# Designing a Nanobody Against a Charged, Tyrosine-Lined Ferredoxin Surface

Some protein surfaces offer a binder one obvious foothold, such as a greasy pocket or a cluster of like charges. This one offers a mixture. Lysines sit close to acidic residues, tyrosines lie between them, and a few leucines and a proline supply scattered nonpolar patches. A side chain that suits one neighbor may clash with the charge of the next, so each binder position has to satisfy several kinds of chemistry at once.

The target is a (2Fe-2S) ferredoxin domain-containing protein from Bacteroidota, and the sequence used may be one domain of it. The binder is a nanobody, a single antibody domain that makes most of its contacts through three loops, CDR1 to CDR3. Every structure and outcome below is computed by a structure prediction model; nothing was measured in a laboratory.

Target sequence: MNIKVCVGSSCHLKGSYDVIEVFKEILKKYDVEDLVDLQASFCLGFCSQGVTVKADDLDEPTVKQIGKDELFIHNVNKDNAEELFAKEIYPLLNLK

Starting nanobody sequence: QVQLQESGGGLVQPGGSLRLSCAASGSIYIIIFMGWYRQTPGNQRELVATIFRRGGTEYADSLKGRFTISRENAENTVYLQMNSLKPEDTAIYYCKYRAVPITSGLGDYWGQGTQVTVSS

Predicted starting complex, target first:
């Protein structure tokens, strides 16, 4: 799974690098660092909606489960990043 | 509301064994990890062991080889097998879940604690 954090100039002003650092800590804390490739991305197409995070490179069972091959999460910040990860991304990881 | 309940504590002689268990009540959406902590009077709670959803485990360095954490996959239950118990293992043992309940947000949820006493 890839997790891409928008780092364009609008997202930068809204704290995108803080979000990246929090995700690095979460991946270690949740023992899933080997399942996730965390990346910065300059344009995800949703910069007006706060810091946008995209999950893609989903496995086929996950794509069938959610009916799409990518997931967008908007308005991410250092204070809500862990809860959004736990609720939206973590259940999609192949933890078997 | 999530409530955790420890059981299996008690009085045991040195060299003896105990098995602690912790069960969650309430509706939980996701459990991130489960663990055991212990506390002696006048000291902070210290980590004993953690078990992750993927089955990975972490132990406090001083406790390696004597204590084993495990979980029941079909139920939200975590166990601590304590072998070769010593008087210094005397403490209140707490279970902890990091979880997302259906009715509330991500958080740490603690049990009420169970006393383990190893006689000298």
């Amino acid at each position: 799974m890839n997790i891409k954090v928008c780092v364009g100039s609008s997202c930068h002003l809204k704290g995108s690098y803080d979000v990246i650092e929090v995700f690095k800590e979460i991946l270690k804390k949740y023992d899933v660092e080997d399942l996730v490739d965390l990346q910065a991305s300059f344009c995800l197409g949703f910069c007006s909606q706060g810091v946008t995070v995209k999950a893609d490179d989903l496995d086929e069972p996950t794509v069938k489960q959610i009916g799409k091959d990518e997931l967008f999460i908007h308005n991410v910040n250092k204070d809500n990043a862990e809860e959004l990860f736990a609720k939206e991304i973590y259940p999609l990881l192949n933890l078997k | 509301q999530v409530q955790l309940q420890e059981s299996g504590g008690g009085l045991v002689q040195p060299g003896g064994s105990l098995r602690l268990s912790c069960a969650a009540s309430g509706s939980i959406y996701i459990i991130i990890f489960m663990g055991w902590y212990r506390q002696t009077p006048g000291n902070q709670r210290e980590l004993v062991a953690t078990i992750f959803r993927r089955g990975g485990t972490e132990y406090a360095d001083s406790l390696k080889g004597r204590f084993t954490i495990s979980r029941e996959n079909a139920e939200n239950t975590v166990y601590l097998q304590m072998n070769s118990l010593k008087p210094e293992d005397t403490a209140i043992y707490y279970c902890k879940y990091r979880a997302v309940p259906i009715t509330s947000g991500l958080g740490d949820y603690w049990g009420q604690g169970t006393q383990v006493t190893v006689s000298s």

Residues are numbered sequentially along each chain, not by an antibody scheme. In the starting model, CDR1 places Tyr29, Ile30, Ile32 and Phe33 along the target's Lys29, Tyr30, Lys87, Tyr90 and Pro91. CDR2 brings Phe52, Arg53 and Arg54 to the target's Asp31, Asp34, Leu35, Tyr90 and Leu95. CDR3 sets Arg98, Val100 and Leu106 against the target's Lys29, Glu82, Glu83, Ala86 and Lys87. This design is the first reference, and each candidate is compared with the reference of its moment.

## 1. R98Y in CDR3

What happens when the arginine at binder position 98 becomes a tyrosine? The R98Y candidate is a better predicted binder, and it becomes the new reference. Arg98 forms a salt bridge with the target's Glu82 but also sits close to Lys29, which carries the same positive charge. Tyr98 hydrogen-bonds to both Lys29 and Glu82 and packs against Lys29 and Tyr30. A neutral aromatic residue with a polar hydroxyl probably suits this mixed spot because it avoids the repulsion.

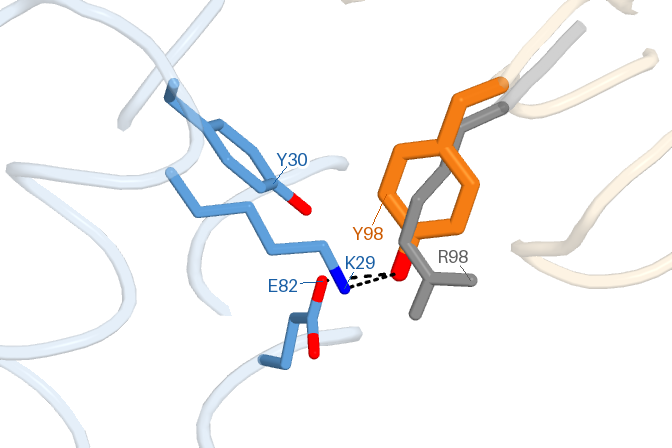
R98Y beside the target's Lys29, Tyr30 and Glu82, with the old side chain in gray, the new one in orange and the target's residues in blue. Dashes in these pictures mark polar contacts in a single prediction; the text goes by what most predictions agree on, which may be fewer bonds.

## 2. Y98L in CDR3

Does position 98 need tyrosine's polar group, or is a nonpolar side chain enough? With Y98L, computed binding goes down, so the reference keeps Tyr98. Leu98 still packs on the target's Tyr30, but the hydrogen bonds to Lys29 and Glu82 are gone, as is the packing on Lys29. Leucine has nothing polar to offer two charged neighbors, which likely accounts for the drop. The binder's Tyr29 also loses a hydrogen bond to the backbone of the target's Lys87.

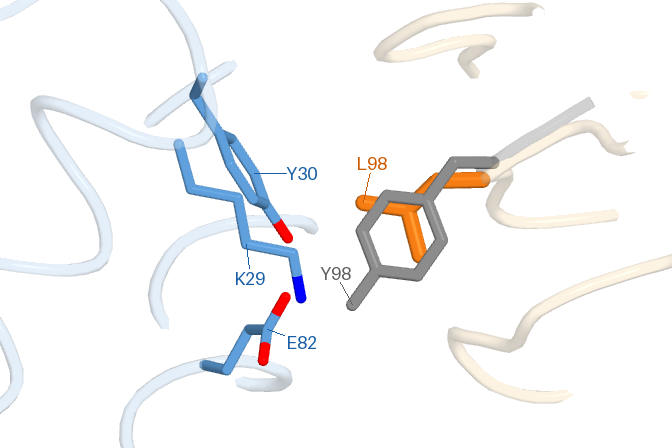
Y98L beside the target's Lys29, Tyr30 and Glu82.

## 3. I102Y in CDR3

Can a larger, more polar residue at binder position 102 find something to hold? I102Y scores level with the reference, which stays unchanged. Neither Ile102 nor Tyr102 makes a steady contact with the target. The position seems to lie outside the working interface, so even a sizable change of side chain has little to act on.

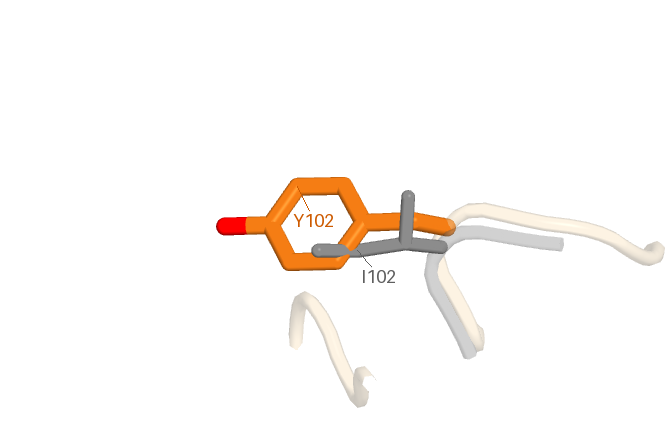
I102Y, with no target residue close enough to be drawn.

## 4. Y29F in CDR1

How much does the hydroxyl of the binder's Tyr29 matter? Y29F leaves computed binding about where it was, and the reference stands. Tyr29 hydrogen-bonds to the backbone of the target's Lys87 and packs on Lys87 and Pro91. Phe29 cannot make that hydrogen bond, and it shows no steady target contact at all. The contacts alone would suggest a loss, and they do not explain why none appears.

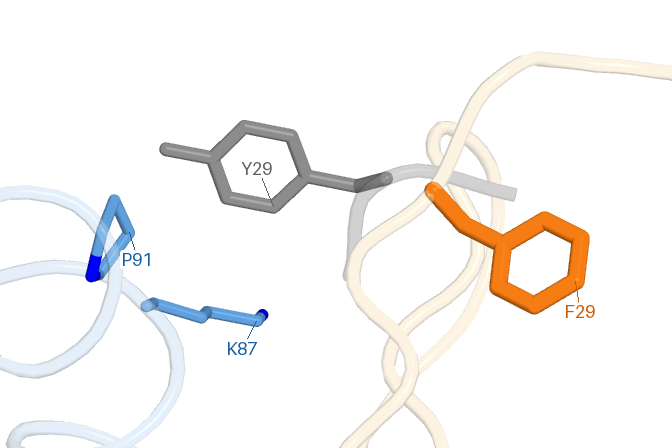
Y29F beside the target's Lys87 and Pro91.

## 5. L106F in CDR3

Would a bulkier nonpolar residue fill the space around binder position 106 better than leucine? L106F is a far poorer predicted binder, and Leu106 stays. Phe106 packs on the same three target residues as before: Glu82, Glu83 and Ala86. Elsewhere, the binder's Val100 gains packing on Ala86, while Tyr29 loses its contacts with Lys87 and Arg53 loses its packing on Tyr90. The larger ring may be hard to accommodate without disturbing its surroundings, though the contact list does not prove it.

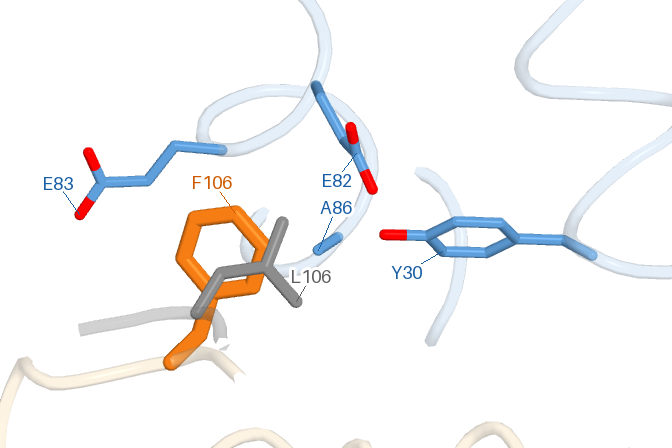
L106F beside the target's Tyr30, Glu82, Glu83 and Ala86.

## 6. Y98A in CDR3

What is left at binder position 98 if the side chain is cut back to a single methyl group? Y98A scores far below the reference, which is kept. The model no longer settles on a reliable way for the two proteins to dock. Alanine is too small to replace the packing on the target's Lys29 and Tyr30, and it has no polar group to hydrogen-bond with Lys29 or Glu82. Losing both at once is a likely reason for the collapse.

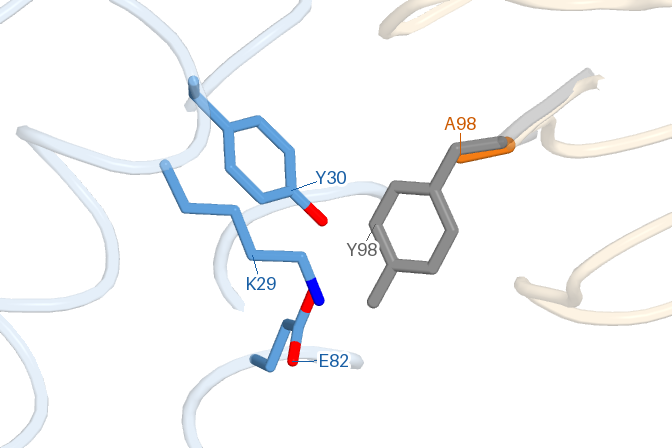
Y98A beside the target's Lys29, Tyr30 and Glu82.

## 7. I32F in CDR1

Could an aromatic ring at binder position 32 make more of the tyrosines it faces? With I32F, computed binding goes down sharply, and Ile32 remains in the reference. Phe32 keeps the packing on the target's Tyr30 and Tyr90 and adds Ala86. At the same time, the binder's Tyr29 loses its contacts with Lys87, and Arg53 loses its hydrogen bond to the backbone of Leu95. The extra bulk perhaps costs more in fit than the added contact returns.

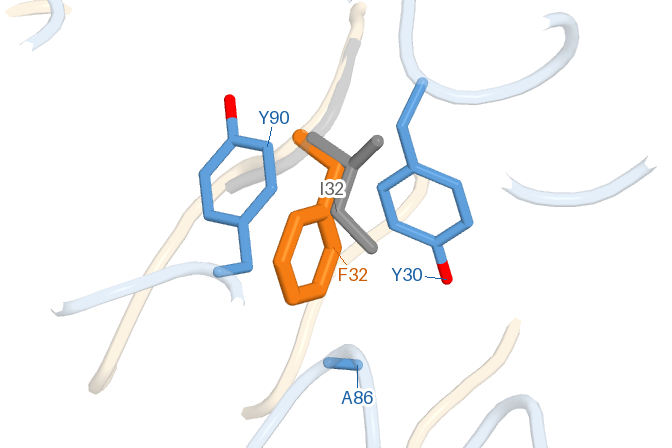
I32F beside the target's Tyr30, Ala86 and Tyr90.

## 8. R53N + Y98W in CDR2 and CDR3

Can a shorter polar residue at binder position 53 work alongside a larger aromatic one at 98? R53N + Y98W comes out about even with the reference, so neither swap is carried forward. Asn53 hydrogen-bonds to the target's Tyr90 and keeps the packing on Leu95, but loses the bond to that residue's backbone. Trp98 still packs on Lys29 and Tyr30, and it exchanges the hydrogen bonds to Lys29 and Glu82 for one to Tyr30. Tryptophan, like tyrosine, pairs an aromatic ring with a polar group, which may be why it is tolerated. The two effects cannot be separated here.

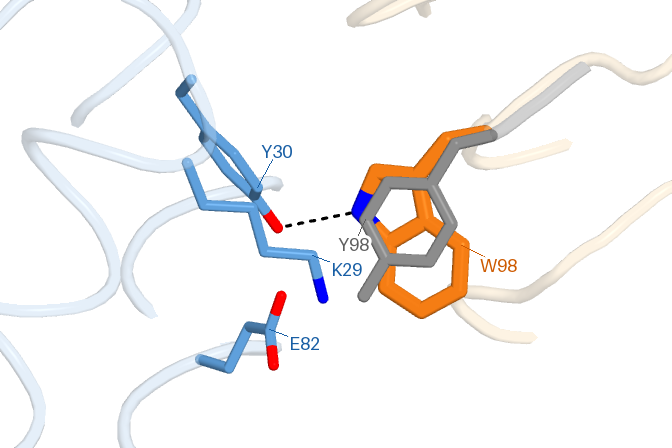
Y98W beside the target's Lys29, Tyr30 and Glu82.

## 9. Y98Q in CDR3

Is polarity without a ring enough at binder position 98? Y98Q is a far poorer predicted binder, and the reference is unchanged. Glutamine can hydrogen-bond in principle, yet the model finds no dependable placement for this candidate against the target. What glutamine lacks is the aromatic surface that Tyr98 lays against Lys29 and Tyr30, so polarity alone appears insufficient.

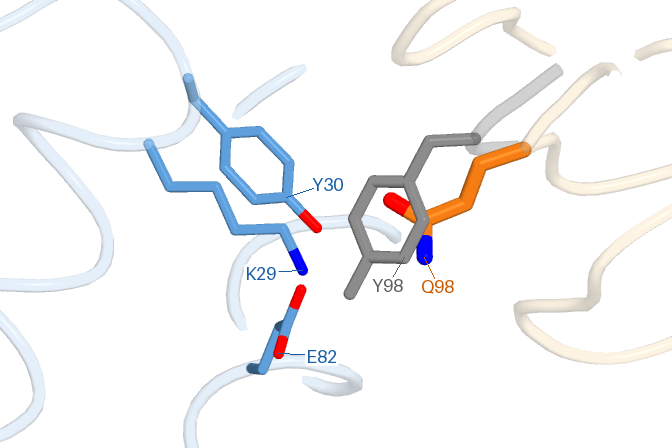
Y98Q beside the target's Lys29, Tyr30 and Glu82.

## 10. F33P in CDR1

What if the phenylalanine at binder position 33 gives way to proline? F33P falls far below the reference in the predictions, and Phe33 is retained. Phe33 packs on the target's Lys29, and an aromatic ring is often a good neighbor for a positively charged side chain. Proline offers no such ring and also stiffens the loop. Either could be why the model loses its confidence in how this candidate docks.

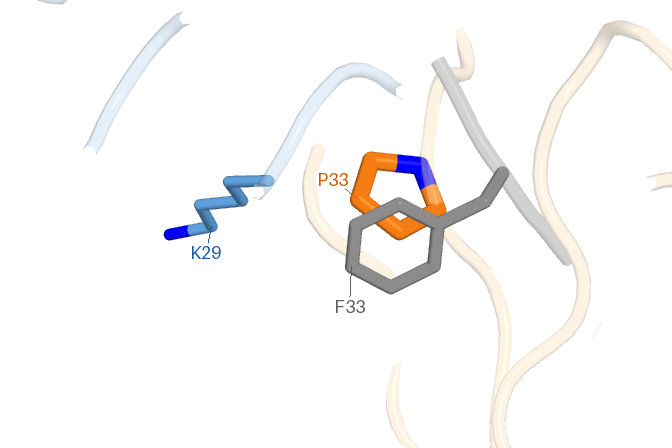
F33P beside the target's Lys29.

## 11. G56T in CDR2

Can binder position 56, a glycine without a side chain, be given a role? G56T scores above the reference and replaces it, so the reference now carries R98Y and G56T. Gly56 has no steady contact with the target, whereas Thr56 both hydrogen-bonds to and packs on Asp31. A small side chain with a hydroxyl is a natural partner for an acidic residue, and this new contact probably explains the gain.

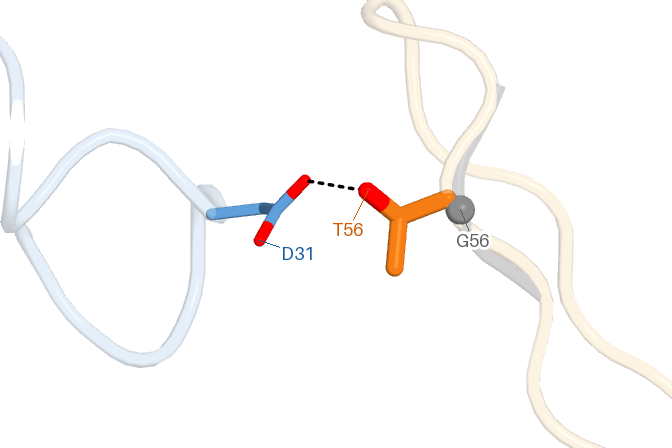
G56T beside the target's Asp31.

## 12. F52Y + Y98R in CDR2 and CDR3

How does adding a hydroxyl at binder position 52 combine with returning position 98 to its original arginine? For F52Y + Y98R, computed binding goes down by a wide margin, and neither swap is kept. Tyr52 still packs on the target's Asp31 but loses Tyr30. Arg98 regains its salt bridge with Glu82, and again lies close to the like-charged Lys29. That repulsion may contribute, in keeping with the first candidate, but the share owed to F52Y is unknown.

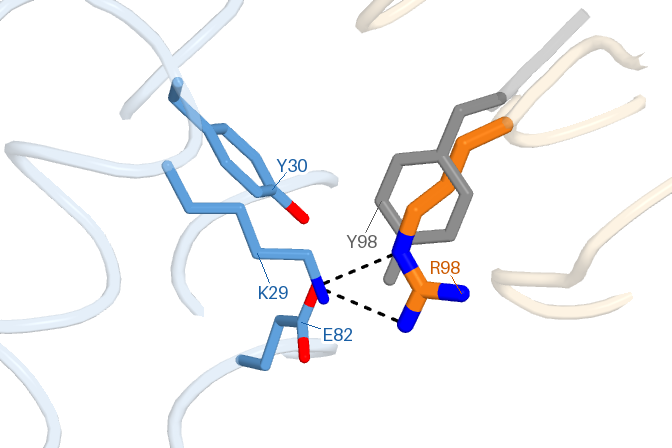
Y98R beside the target's Lys29, Tyr30 and Glu82.

## 13. Y29Q + Y98M in CDR1 and CDR3

Can a polar chain at binder position 29 and a flexible nonpolar one at 98 replace two tyrosines? Y29Q + Y98M is a much poorer predicted binder, so both tyrosines stay. Gln29 has no steady target contact. Met98 still packs on the target's Lys29 and Tyr30 but gives up the hydrogen bonds to Lys29 and Glu82. Packing without a polar group may again fall short at 98, though the pairing leaves the blame undivided.

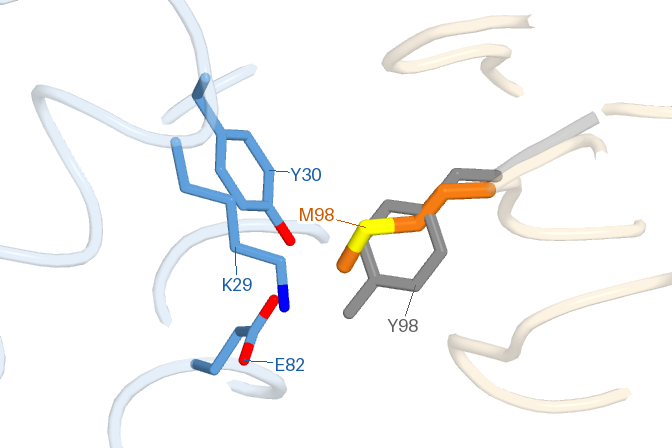
Y98M beside the target's Lys29, Tyr30 and Glu82.

## 14. Y98P in CDR3

And if the residue at binder position 98 is a rigid proline? Y98P lands far below the reference, which still holds Tyr98. No trustworthy docked arrangement emerges from the model. Proline brings neither an aromatic ring for the target's Lys29 and Tyr30 nor a polar side chain for Lys29 and Glu82, so it likely forfeits everything tyrosine supplies.

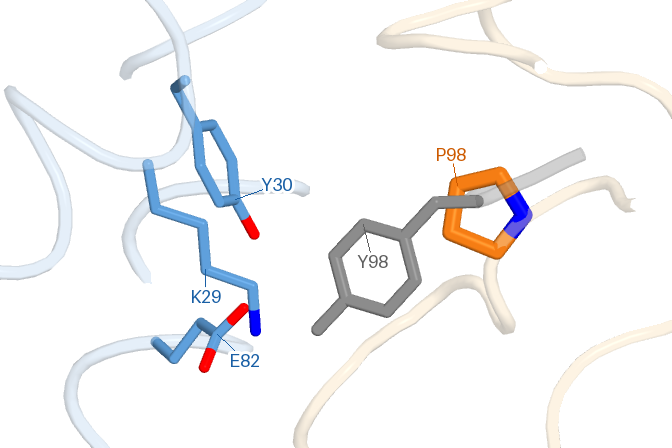
Y98P, laid onto the earlier design's pose, beside the target's Lys29, Tyr30 and Glu82.

## 15. R53M + A99L in CDR2 and CDR3

What do two nonpolar swaps do, one at the edge of CDR2 and one in CDR3? R53M + A99L is a better predicted binder, and both swaps join R98Y and G56T in the reference. Arg53 packs on the target's Leu95, while Met53 packs on Lys96 instead. Removing a positive charge near a lysine may help. Position 99 has no steady target contact before or after, but the swaps were not tested apart, so the gain belongs to the pair.

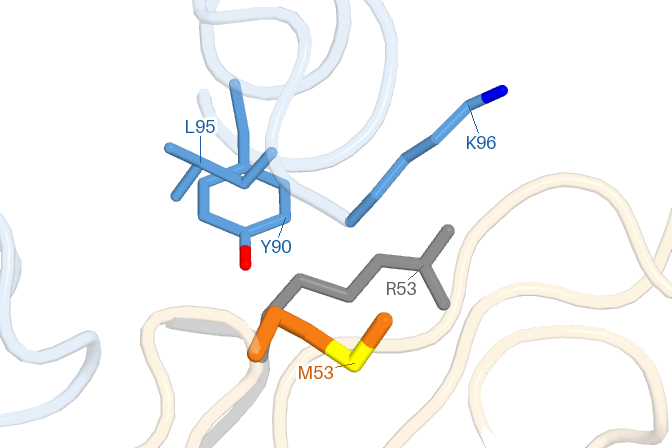
R53M beside the target's Tyr90, Leu95 and Lys96.

## 16. G105S in CDR3

Does a small hydroxyl at binder position 105 engage the acidic residue nearby? G105S makes no real difference to the prediction, and Gly105 stays. Both glycine and serine only graze the target's Glu83. The binder's framework residue Arg71 loses a hydrogen bond to the backbone of Lys96, with no visible penalty. With so little contact at 105, a small polar group probably has little to work with.

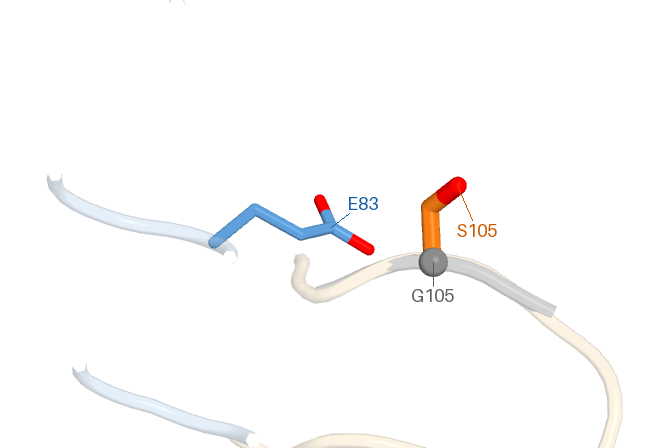
G105S beside the target's Glu83.

## 17. I31W + F52K in CDR1 and CDR2

Might a large ring at binder position 31 and a positive charge at 52 suit this surface? I31W + F52K scores far below the reference, and neither is adopted. Trp31 does no more than brush the target's Tyr90, much as Ile31 did. Lys52 hydrogen-bonds to the backbone of Lys29 and packs on Asp31, but the packing on Tyr30 is lost. The binder's Phe33 also loses Lys29, and Thr56 its packing on Asp31. Placing a lysine near the target's own Lys29 may be unfavorable, though the two swaps remain entangled.

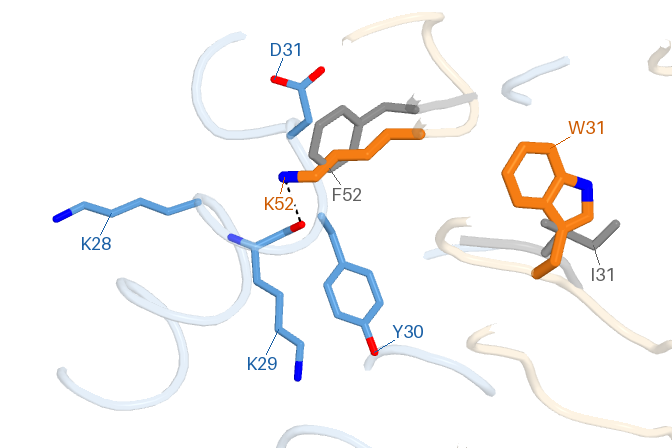
I31W + F52K beside the target's Lys28, Lys29, Tyr30 and Asp31.

## 18. R54I in CDR2

Does binder position 54 need its charge, or would a nonpolar side chain do? With R54I, computed binding drops steeply, and Arg54 is kept. Arg54 forms a salt bridge with the target's Asp34, hydrogen-bonds to the backbone of Asp31, and packs on Leu35 and Leu95. Isoleucine could at best replace the packing. The model cannot place this candidate with any assurance, most likely because the charged and polar contacts are missing.

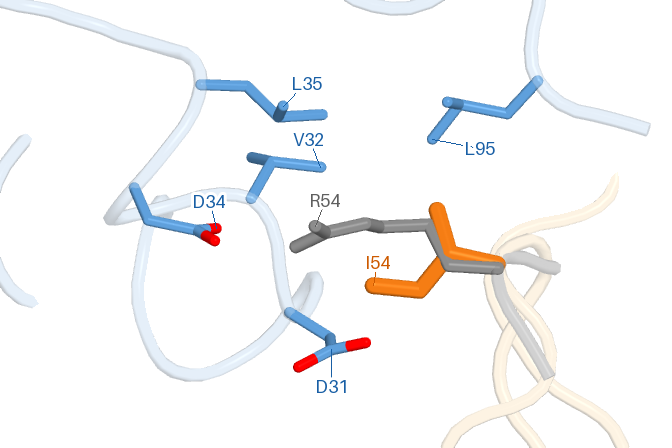
R54I, laid onto the earlier design's pose, beside the target's Asp31, Val32, Asp34, Leu35 and Leu95.

## 19. F33E + M53K in CDR1 and CDR2

Can a negative charge at binder position 33 pair with the target's Lys29 while a lysine takes over at 53? F33E + M53K is a poorer predicted binder, and the reference keeps Phe33 and Met53. Glu33 makes no steady contact, so the hoped-for attraction of opposite charges does not show up in the model. Lys53 leaves Lys96 and packs on Tyr90 and Leu95. Its positive charge near Lys96 may be unwelcome, but the swaps cannot be judged separately.

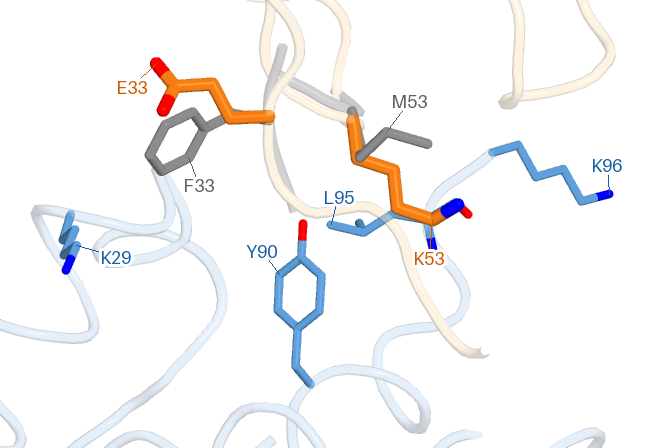
F33E + M53K beside the target's Lys29, Tyr90, Leu95 and Lys96.

## The final design

The best design overall is the last reference, which carries R98Y, G56T, R53M and A99L. It is a far better predicted binder than the starting nanobody, and the model is confident in its interface.

Final nanobody sequence: QVQLQESGGGLVQPGGSLRLSCAASGSIYIIIFMGWYRQTPGNQRELVATIFMRGTTEYADSLKGRFTISRENAENTVYLQMNSLKPEDTAIYYCKYYLVPITSGLGDYWGQGTQVTVSS

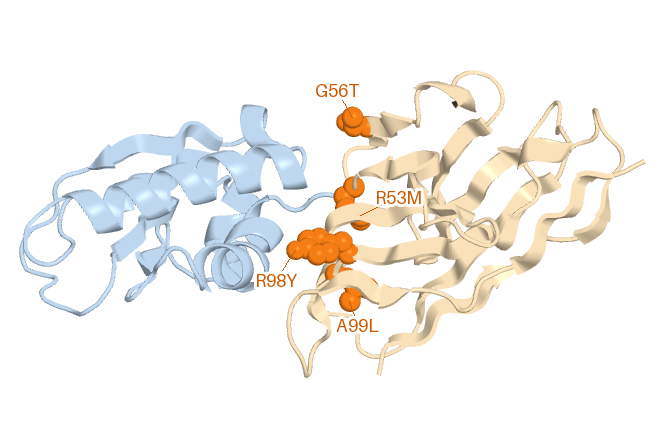
The whole final complex, with the target in pale blue, the binder in pale orange and the side chains that differ from the start as orange spheres.

## What this target wants from a binder

The predictions favor a binder that meets this surface with aromatic, polar and charged side chains, each in its own place. The clearest case is position 98, which faces the target's Lys29, Tyr30 and Glu82. It favors an aromatic ring that also carries a polar group. Tyrosine does best; tryptophan holds level, though only alongside R53N. Leucine, alanine, glutamine and proline all lose ground on their own, and methionine and arginine do so in pairs.

Position 54 favors a positive charge for the target's Asp34 and Asp31, and isoleucine fails there. Position 56 rewards a small hydroxyl-bearing residue that reaches Asp31. Position 33 favors phenylalanine against Lys29: proline fares far worse, and glutamate does poorly in a pair. At 52, phenylalanine looks worth keeping, but both alternatives were tested with a second swap.

Nonpolar positions 32 and 106 favor the original isoleucine and leucine over phenylalanine, a warning that more bulk, or even more contact, need not help. At 53, a neutral side chain looks preferable to a positive one near Lys96, although every test there was paired. Position 29 tolerates phenylalanine, while 102 and 105 appear to matter little.

What to avoid, then, is a positive charge crowding the target's lysines, a purely greasy or purely polar residue at 98, and extra size where the fit is already close. These remain patterns in predictions, and only an experiment could show whether any of these designs binds.